The target is L-fuculose phosphate aldolase from an uncultured Agathobaculum species, possibly a single domain of the enzyme. Its binding site combines a helical surface, a loop and an exposed strand, and the binder is a 120-residue nanobody. All structures and effects described here are computed, and none rests on a binding measurement.

Target sequence: MKEDDLIVFNAKGERIEGTLRESVDTVALQYIFNELPEVNAIIHTHQPYATAAGLIGDTFPAALTTLANVTLGAINVAPYCSAASLDMGVQSVKYLGGKRAVILKHHGVIAVGGNLKEALYAAIYMEEAAKAYLAAKAAGDVAIMTDEQTRDAVEIHRTYGQGH

Starting nanobody: QVQLVESGGGLVQAGGSLRLSCAASGSTGPPNEMGWYRQAPGKQREVVATSERDGPKNYADSVKGRFTISRDNDKNTVDLQMNNLKPEDTADYYCRAIVSIGGIFFLSYWGQGTQVTVSS

The predicted pose of the binder on its target:
Amino acid sequence: MKEDDLIVFNAKGERIEGTLRESVDTVALQYIFNELPEVNAIIHTHQPYATAAGLIGDTFPAALTTLANVTLGAINVAPYCSAASLDMGVQSVKYLGGKRAVILKHHGVIAVGGNLKEALYAAIYMEEAAKAYLAAKAAGDVAIMTDEQTRDAVEIHRTYGQGH
Amino acid sequence: QVQLVESGGGLVQAGGSLRLSCAASGSTGPPNEMGWYRQAPGKQREVVATSERDGPKNYADSVKGRFTISRDNDKNTVDLQMNNLKPEDTADYYCRAIVSIGGIFFLSYWGQGTQVTVSS
């Protein structure tokens, strides 16, 4: 979490007075909520490494179990859409593909979850996985998990993530 | 933490009316959006009507002209007036509130639902 985010929550000990301005992206995010009732948290970020992974391809592949665990597999990259448009919401729903995140080409990230923890983990661990992916990409060909390995990682995390 | 409590569901004959009400508590101000969704057995949950805090209202095509959503931002309530009810309106009806925190986190909360049954 960045220092600017802390300032918002640091002032939260003294609630931010009537002050959470709706961004122009609110229409897009409300569309996502309306289309995906199972989603109960959305985080929109401009995380640089995840965003960069979307500049070099149309998929951020599942190269690490930590990506597959928290985002539920490889991440799609939605085509460019205006930040002030409903189309951002439409493309996000289309390209989420049942995963917990989507990269918006030339823009940033939408992370989603059934609760805040899921969305937050998707955002945080996607950024860390992107650092490793980009470092490996700079060195050569990147080994990608098979679909079976990805499904195994998703299933194992779901079992442990539920706790007991 | 926003908590939502629905009321007003029940059994009504076709052509009748019901008014659903939902009260939100635990919000520091009026939620950014409140709305009503419904889910019939064996179907996906669908949006029925939504109302932004001081902005537009939206309705599913199947309920336009029959249902009216209204908000009271002072009481943090959202109501759904349902007129000319049809058997296909039979469903569990859920209240939803969407809040933004810091412009970065957008959270959705659900009520437990209230059953509406429309007999022919």

Numbering runs sequentially along each chain and follows no antibody scheme. At the start, the binder's CDR3 loop pairs its backbone with target strand residues Asn40 and Ile42 and lays side chains against target Leu29, Phe33, Ala41, Ile43 and Leu116. CDR1 reaches target Glu22 and Gln30, while the framework meets Asn34, Pro37 and Asn40. Each candidate is compared with the parent sequence, meaning the best design so far. Edited positions always belong to the binder.

The first candidate changes asparagine 32 to tyrosine in CDR1, where the asparagine hydrogen-bonds to target Glu22. The edit is predicted to impair binding severely and is dropped. The variant has no reliable pose, so its contacts cannot be read. The larger ring may be hard to accommodate in this parent.

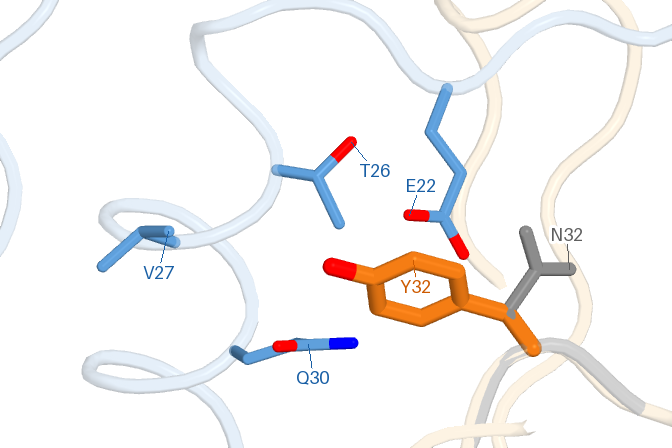
Asparagine 32 to tyrosine, overlaid on the earlier pose near target Glu22, Thr26, Val27 and Gln30, with the old side chain gray, the new one orange and target residues blue. Each close-up shows one of several predicted models, with close polar atoms joined by dashes; a bond that most other predictions lack is treated as absent in the text.

Next comes isoleucine 101 to proline, at a CDR3 position with no lasting hold on the target. The proline form is predicted to grip about as tightly, and the parent sequence stands. Proline also makes no consistent contact, and the loop seems to tolerate its restricted backbone.

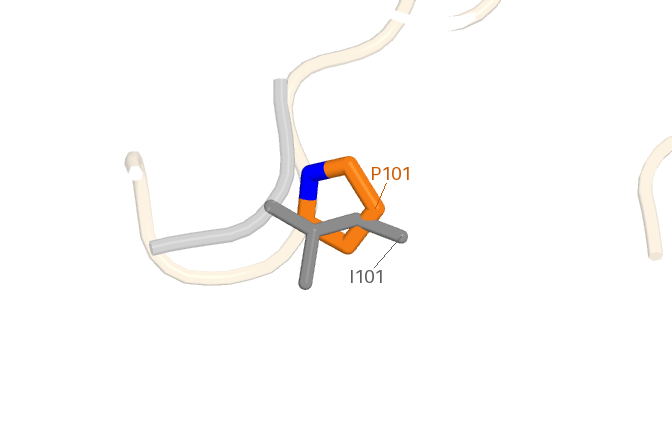
Isoleucine 101 to proline, with the old binder overlaid on the new pose and no target residue near enough to draw.

A paired candidate changes glycine 29 to phenylalanine and isoleucine 98 to valine. Gly29 in CDR1 has no regular partner, while Ile98 in CDR3 rests against target Phe33. The computed verdict is a loss, and both edits are discarded. Phe29 finds no partner, and Val98 still meets Phe33. Valine, one carbon smaller, may cover the ring less well, but the pairing leaves the cause open.

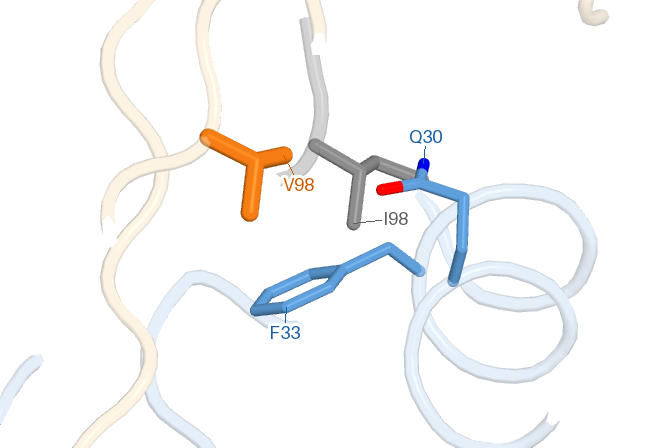
Isoleucine 98 to valine beside target Gln30 and Phe33.

Asparagine 32 to leucine removes the amide that bonds to target Glu22. If tested, this candidate is expected to come out level with the parent sequence, which is retained. Leu32 lies against target Thr26, and a shift in pose brings binder Tyr37 against target Pro37. These nonpolar contacts may compensate for the missing hydrogen bond.

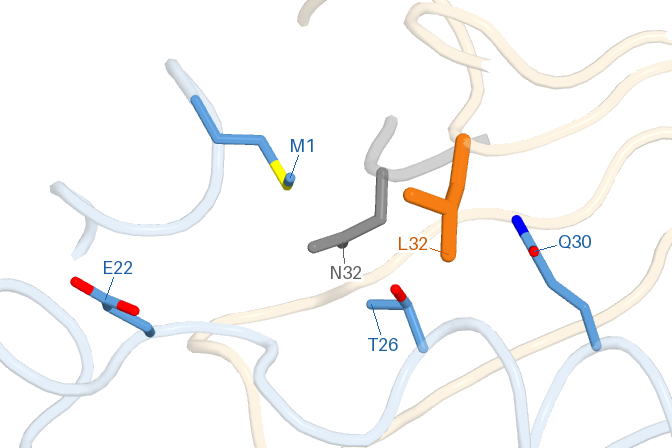
Asparagine 32 to leucine among target Met1, Glu22, Thr26 and Gln30.

Isoleucine 98 to valine is now combined with serine 108 to alanine. Both CDR3 residues touch target Phe33, and Ser108 also bonds to target Asn40 through both backbone and side chain. The pair leaves the nanobody a weaker binder in the prediction and is set aside. Alanine keeps the packing and backbone bond but lacks the hydroxyl. As the pose moves, binder Arg96 trades its bond to the target Val39 backbone for one to Asn34, and some framework packing disappears. The lost hydroxyl is a plausible cause, though valine may contribute.

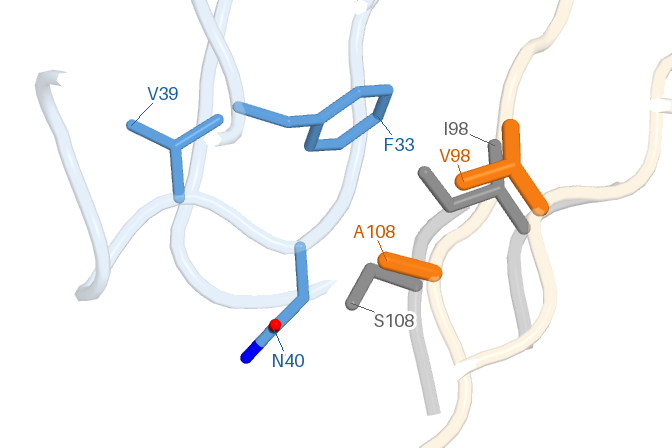
Serine 108 to alanine and isoleucine 98 to valine near target Phe33, Val39 and Asn40.

Serine 108 to glycine, made alone, removes the whole side chain that meets target Phe33 and Asn40. Predicted affinity falls, so serine stays. Gly108 keeps only the backbone bond, and a new bond from binder Arg96 to Asn40 in the shifted pose does not make up the difference. Serine's side chain probably matters in its own right, and glycine may also loosen the paired backbone.

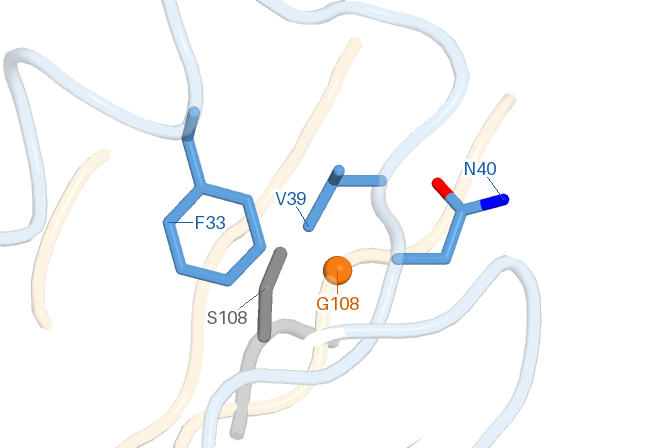
Serine 108 to glycine near target Phe33, Val39 and Asn40.

In CDR2, glutamate 52 to arginine reverses the charge of a residue that only grazes target Gln30. The edit appears to improve predicted binding, and this candidate becomes the parent sequence. Arg52 lies against Gln30, while the adjusted pose lets binder Glu33 bond to target Asn34 and binder Tyr37 meet target Pro37. The longer side chain probably helps fill the interface. A positive charge may also suit a surface bearing Glu22, although Arg52 forms no salt bridge.

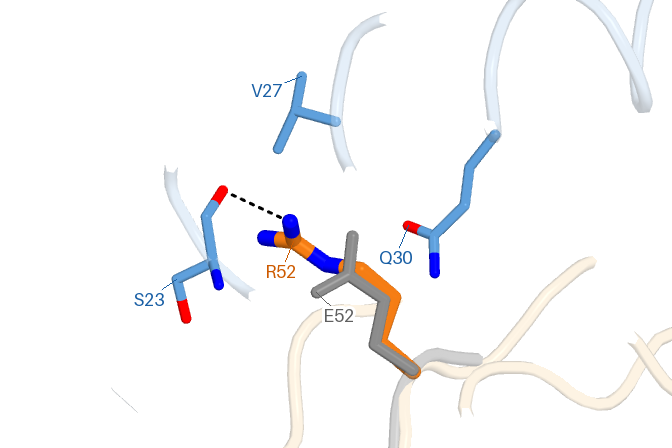
Glutamate 52 to arginine near target Ser23, Val27 and Gln30, with the old binder overlaid on the new pose.

Asparagine 32 to tyrosine and isoleucine 98 to valine are tried together on this parent, where Asn32 brushes target Gln30 and Ile98 contacts Phe33. This form is predicted to grip far less tightly and is rejected. Val98 keeps its contact, but Tyr32 settles against target Thr26, and Arg52 moves from Gln30 to Thr26 as well. The new contacts of binder Glu33 and Tyr37 vanish. That rearrangement may be the cost, though it cannot be assigned to either edit.

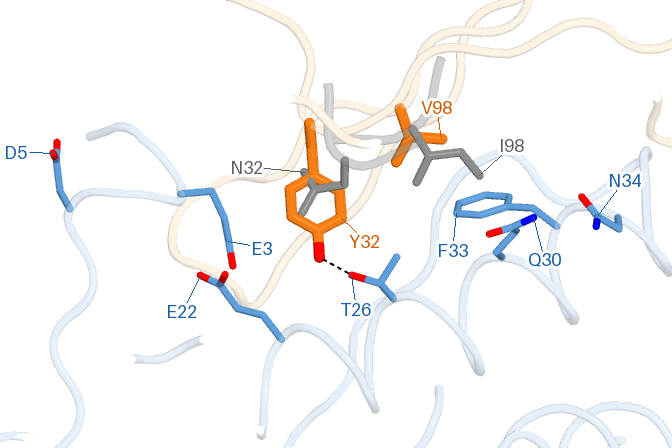
Asparagine 32 to tyrosine and isoleucine 98 to valine, with target residues including Glu22, Thr26, Gln30 and Phe33.

Another candidate joins glutamate 33 to serine with phenylalanine 106 to tryptophan. Glu33 in CDR1 touches target Gln30 and bonds to Asn34, while Phe106 in CDR3 covers target Thr26, Leu29 and Phe33 and pairs its backbone with Ile42. The computed verdict is a gain, and both edits enter the parent sequence. Ser33 hydrogen-bonds to Gln30. Trp106 keeps the old contacts and extends its packing to Glu22 and Ile42, and binder Arg52 moves to target Thr26. A broader ring between helix and strand and a compact polar partner for Gln30 could each help, but their shares are unknown.

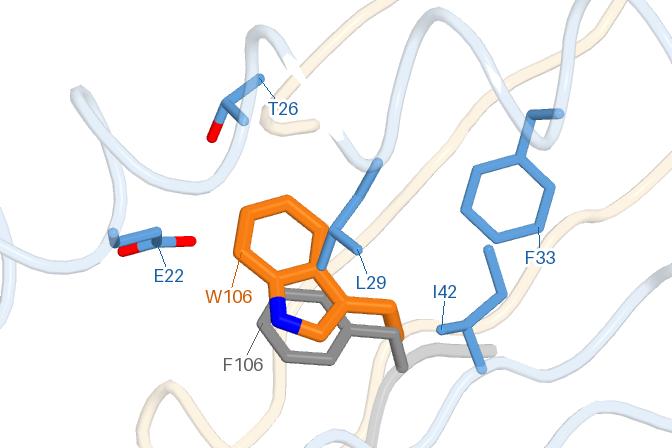
Phenylalanine 106 to tryptophan among target Glu22, Thr26, Leu29, Phe33 and Ile42.

Isoleucine 104 to threonine alters a CDR3 residue that skims target Ile42, Ile43 and His44. If tested, it is expected to finish level with the parent sequence, so it is not adopted. Thr104 makes a backbone-to-backbone hydrogen bond with His44, yet this extra strand pairing brings no evident advantage.

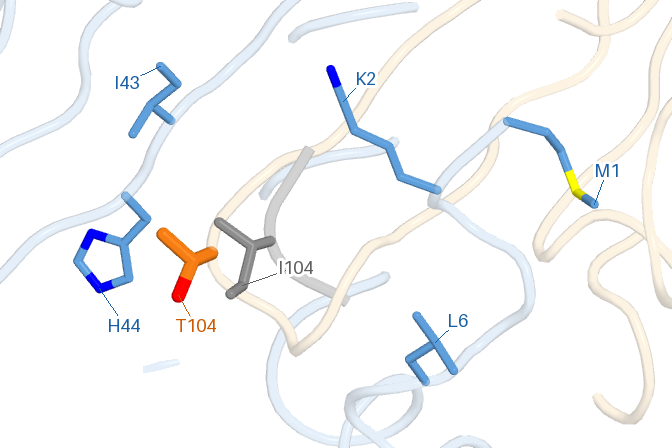
Isoleucine 104 to threonine near target residues including Leu6, Ile43 and His44.

Phenylalanine 105 to leucine changes the CDR3 side chain lying against target Ile43 and Leu116. It leaves the nanobody about as good a binder in the prediction, and phenylalanine is kept. Leucine reaches the same two residues, although the pose shifts and binder Trp106 loses its side-chain contact with target Ile42. This patch seems to need hydrophobic bulk without requiring an aromatic ring.

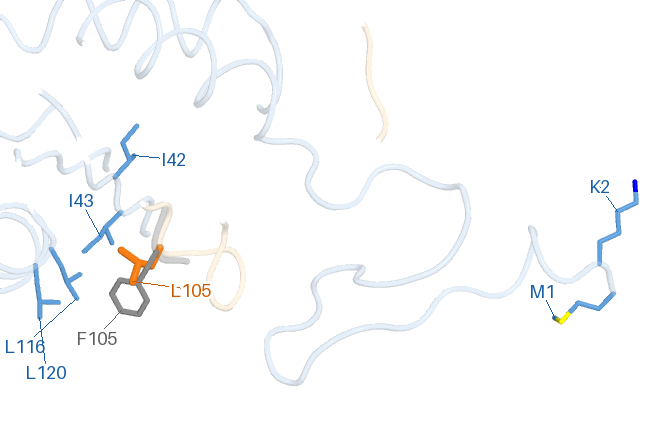
Phenylalanine 105 to leucine near target residues including Ile42, Ile43, Leu116 and Leu120.

Aspartate 54 to arginine reverses a CDR2 charge in marginal contact with target Thr19. Predicted affinity stays about the same, and the parent sequence is unchanged. Arg54 forms a salt bridge with target Glu22 in a shifted pose. The bridge may add little because binder Arg53 already pairs with that carboxylate in the parent.

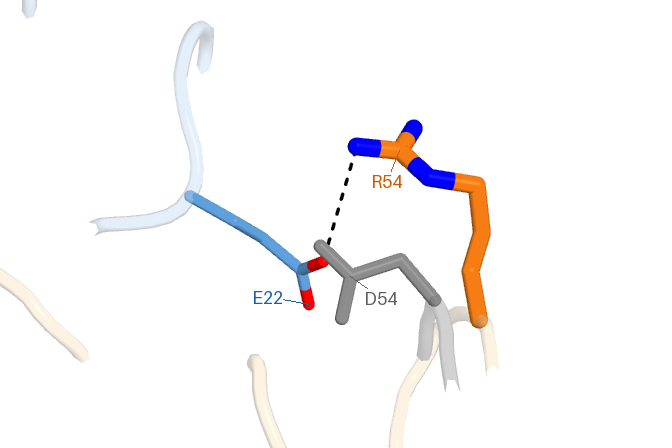
Aspartate 54 to arginine near target Glu22, with the old binder overlaid on the new pose.

Asparagine 32 to glutamate and arginine 53 to lysine together alter two partners of target Glu22, which hold it by a hydrogen bond and a salt bridge respectively. The edits appear to have little effect on predicted binding and are not kept. Glu32 only grazes target Thr26, and Lys53 has no persistent contact. Both links are lost without a clear penalty, suggesting that they contribute little.

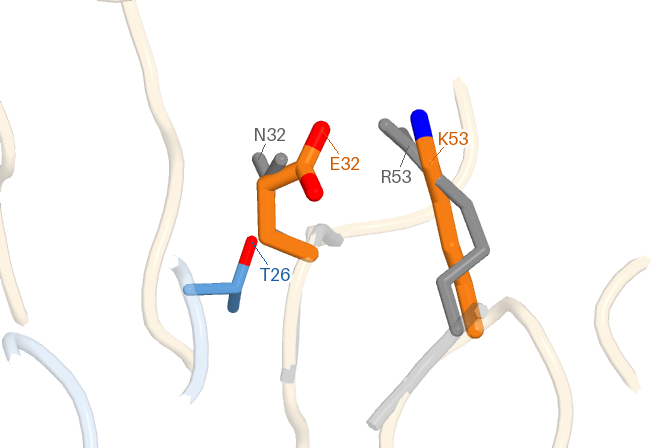
Asparagine 32 to glutamate and arginine 53 to lysine near target Thr26, with the old binder overlaid on the new pose.

Glycine 29 to phenylalanine is next paired with asparagine 32 to tyrosine. In the parent, Gly29 has no regular partner and Asn32 bonds to target Glu22. The doubly aromatic form is predicted to grip about as tightly, and it is not carried forward. Phe29 meets target Ile7, Tyr32 touches and hydrogen-bonds to target Thr26, and binder Ser27 bonds to target Glu3, while Arg52 loses its contact with Thr26. Tyrosine is therefore not always too large here. Its effect seems to depend on Phe29, the edits already adopted, or both.

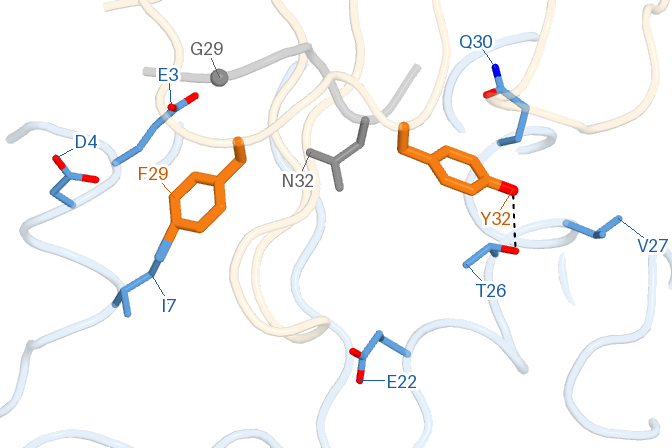
Asparagine 32 to tyrosine and glycine 29 to phenylalanine, with target residues including Glu3, Ile7, Glu22 and Thr26.

Two CDR3 edits follow, glycine 102 to leucine and serine 108 to proline. Gly102 brushes target Leu6, while Ser108 touches Phe33 and bonds twice to Asn40. The computed verdict is a large loss, and the parent sequence stands. Leu102 gains a backbone-mediated bond with target Glu22, but Pro108 loses both bonds to Asn40, and in the shifted pose binder Arg96 releases target Phe33. Proline has neither a hydroxyl nor a backbone NH, making it the likelier cause, although leucine's part is not isolated.

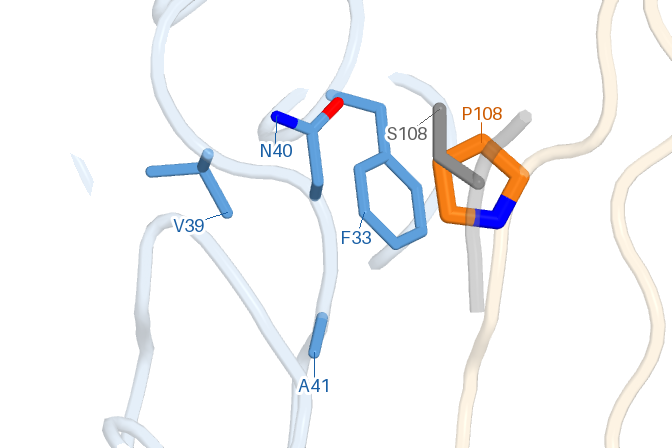
Serine 108 to proline near target Phe33, Val39, Asn40 and Ala41.

Isoleucine 98 to leucine and glycine 102 to tyrosine change residues that rest against target Phe33 and skim target Leu6, respectively. If tested, the candidate is expected to come out level with the parent sequence, and neither edit is adopted. Leu98 touches both Phe33 and Gln30, while Tyr102 finds no lasting partner. Leucine preserves isoleucine's size, which may be why it is tolerated when the valine-containing candidates fare worse.

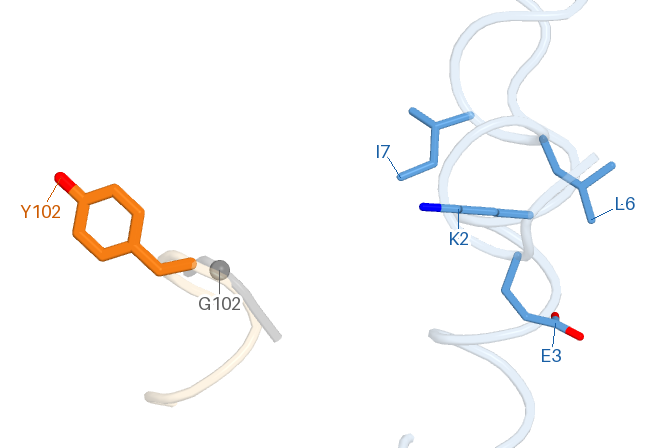
Glycine 102 to tyrosine near target Lys2, Glu3, Leu6 and Ile7.

Proline 56 to isoleucine affects a CDR2 residue that does not consistently reach the target. It leaves the nanobody an equally good binder in the prediction, and proline remains. Isoleucine makes no regular contact either, so the position probably lies outside the working interface.

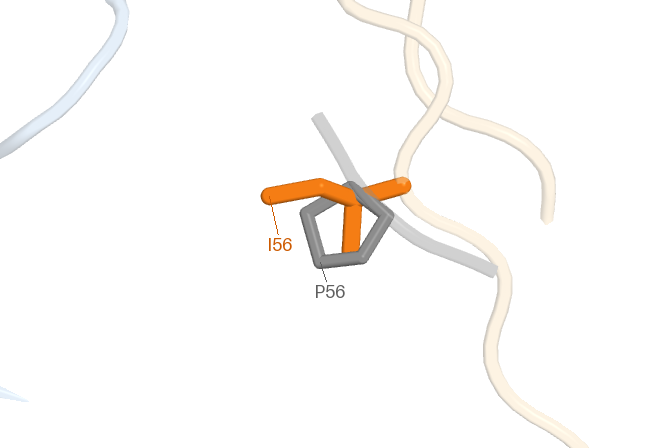
Proline 56 to isoleucine, with no target residue near enough to draw.

Serine 33 to alanine removes the hydroxyl that bonds to target Gln30. Predicted affinity drops, and serine is retained. Ala33 makes only glancing contact with Gln30, and binder Val47 loses its contact with target Asn34. The hydroxyl bond therefore seems useful, beyond any benefit of a small side chain.

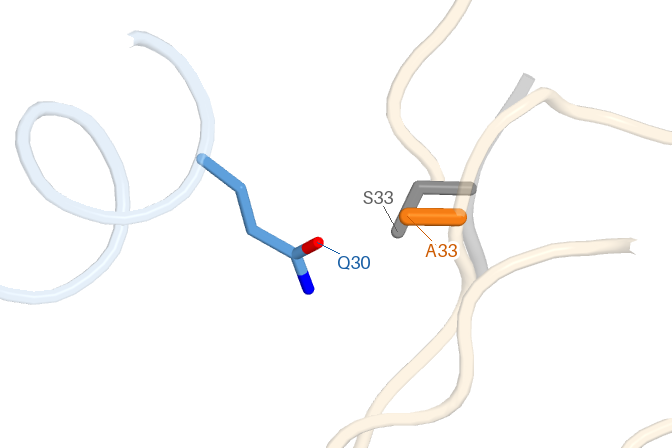
Serine 33 to alanine beside target Gln30.

The best design carries glutamate 33 to serine, glutamate 52 to arginine and phenylalanine 106 to tryptophan. It is predicted to bind far better than the starting nanobody, and its interface is modelled with confidence.

Final nanobody: QVQLVESGGGLVQAGGSLRLSCAASGSTGPPNSMGWYRQAPGKQREVVATSRRDGPKNYADSVKGRFTISRDNDKNTVDLQMNNLKPEDTADYYCRAIVSIGGIFWLSYWGQGTQVTVSS

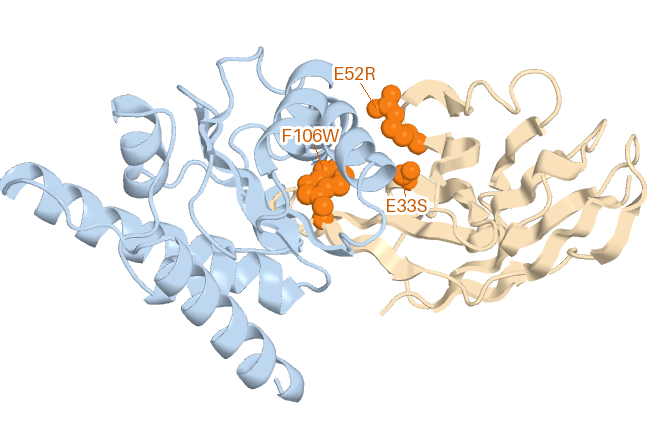
The final complex, with the target pale blue, the binder pale orange and side chains that differ from the start shown as orange spheres.

The predictions favor a binder whose CDR3 pairs with the target strand at Asn40 and Ile42 while covering the hydrophobic surface beside it. That means a large aromatic at binder position 106 against target Thr26, Leu29 and Phe33, phenylalanine or leucine at 105 against Ile43 and Leu116, and isoleucine or leucine at 98 against Phe33. Small hydroxyl side chains are favored at binder positions 108 and 33, bonding to target Asn40 and Gln30, and arginine is preferred to glutamate at 52. Binder Tyr37, Arg45, Arg96, Leu107 and Trp110 also line the interface, but no candidate tests them.

The predictions argue against removing either serine hydroxyl, and especially against proline at binder position 108. Valine at 98 is suspect, though never tried alone, and tyrosine at 32 is risky and depends on its context. Extra links to target Glu22 and the edits tried at binder positions 56, 101 and 104 offer no predicted gain.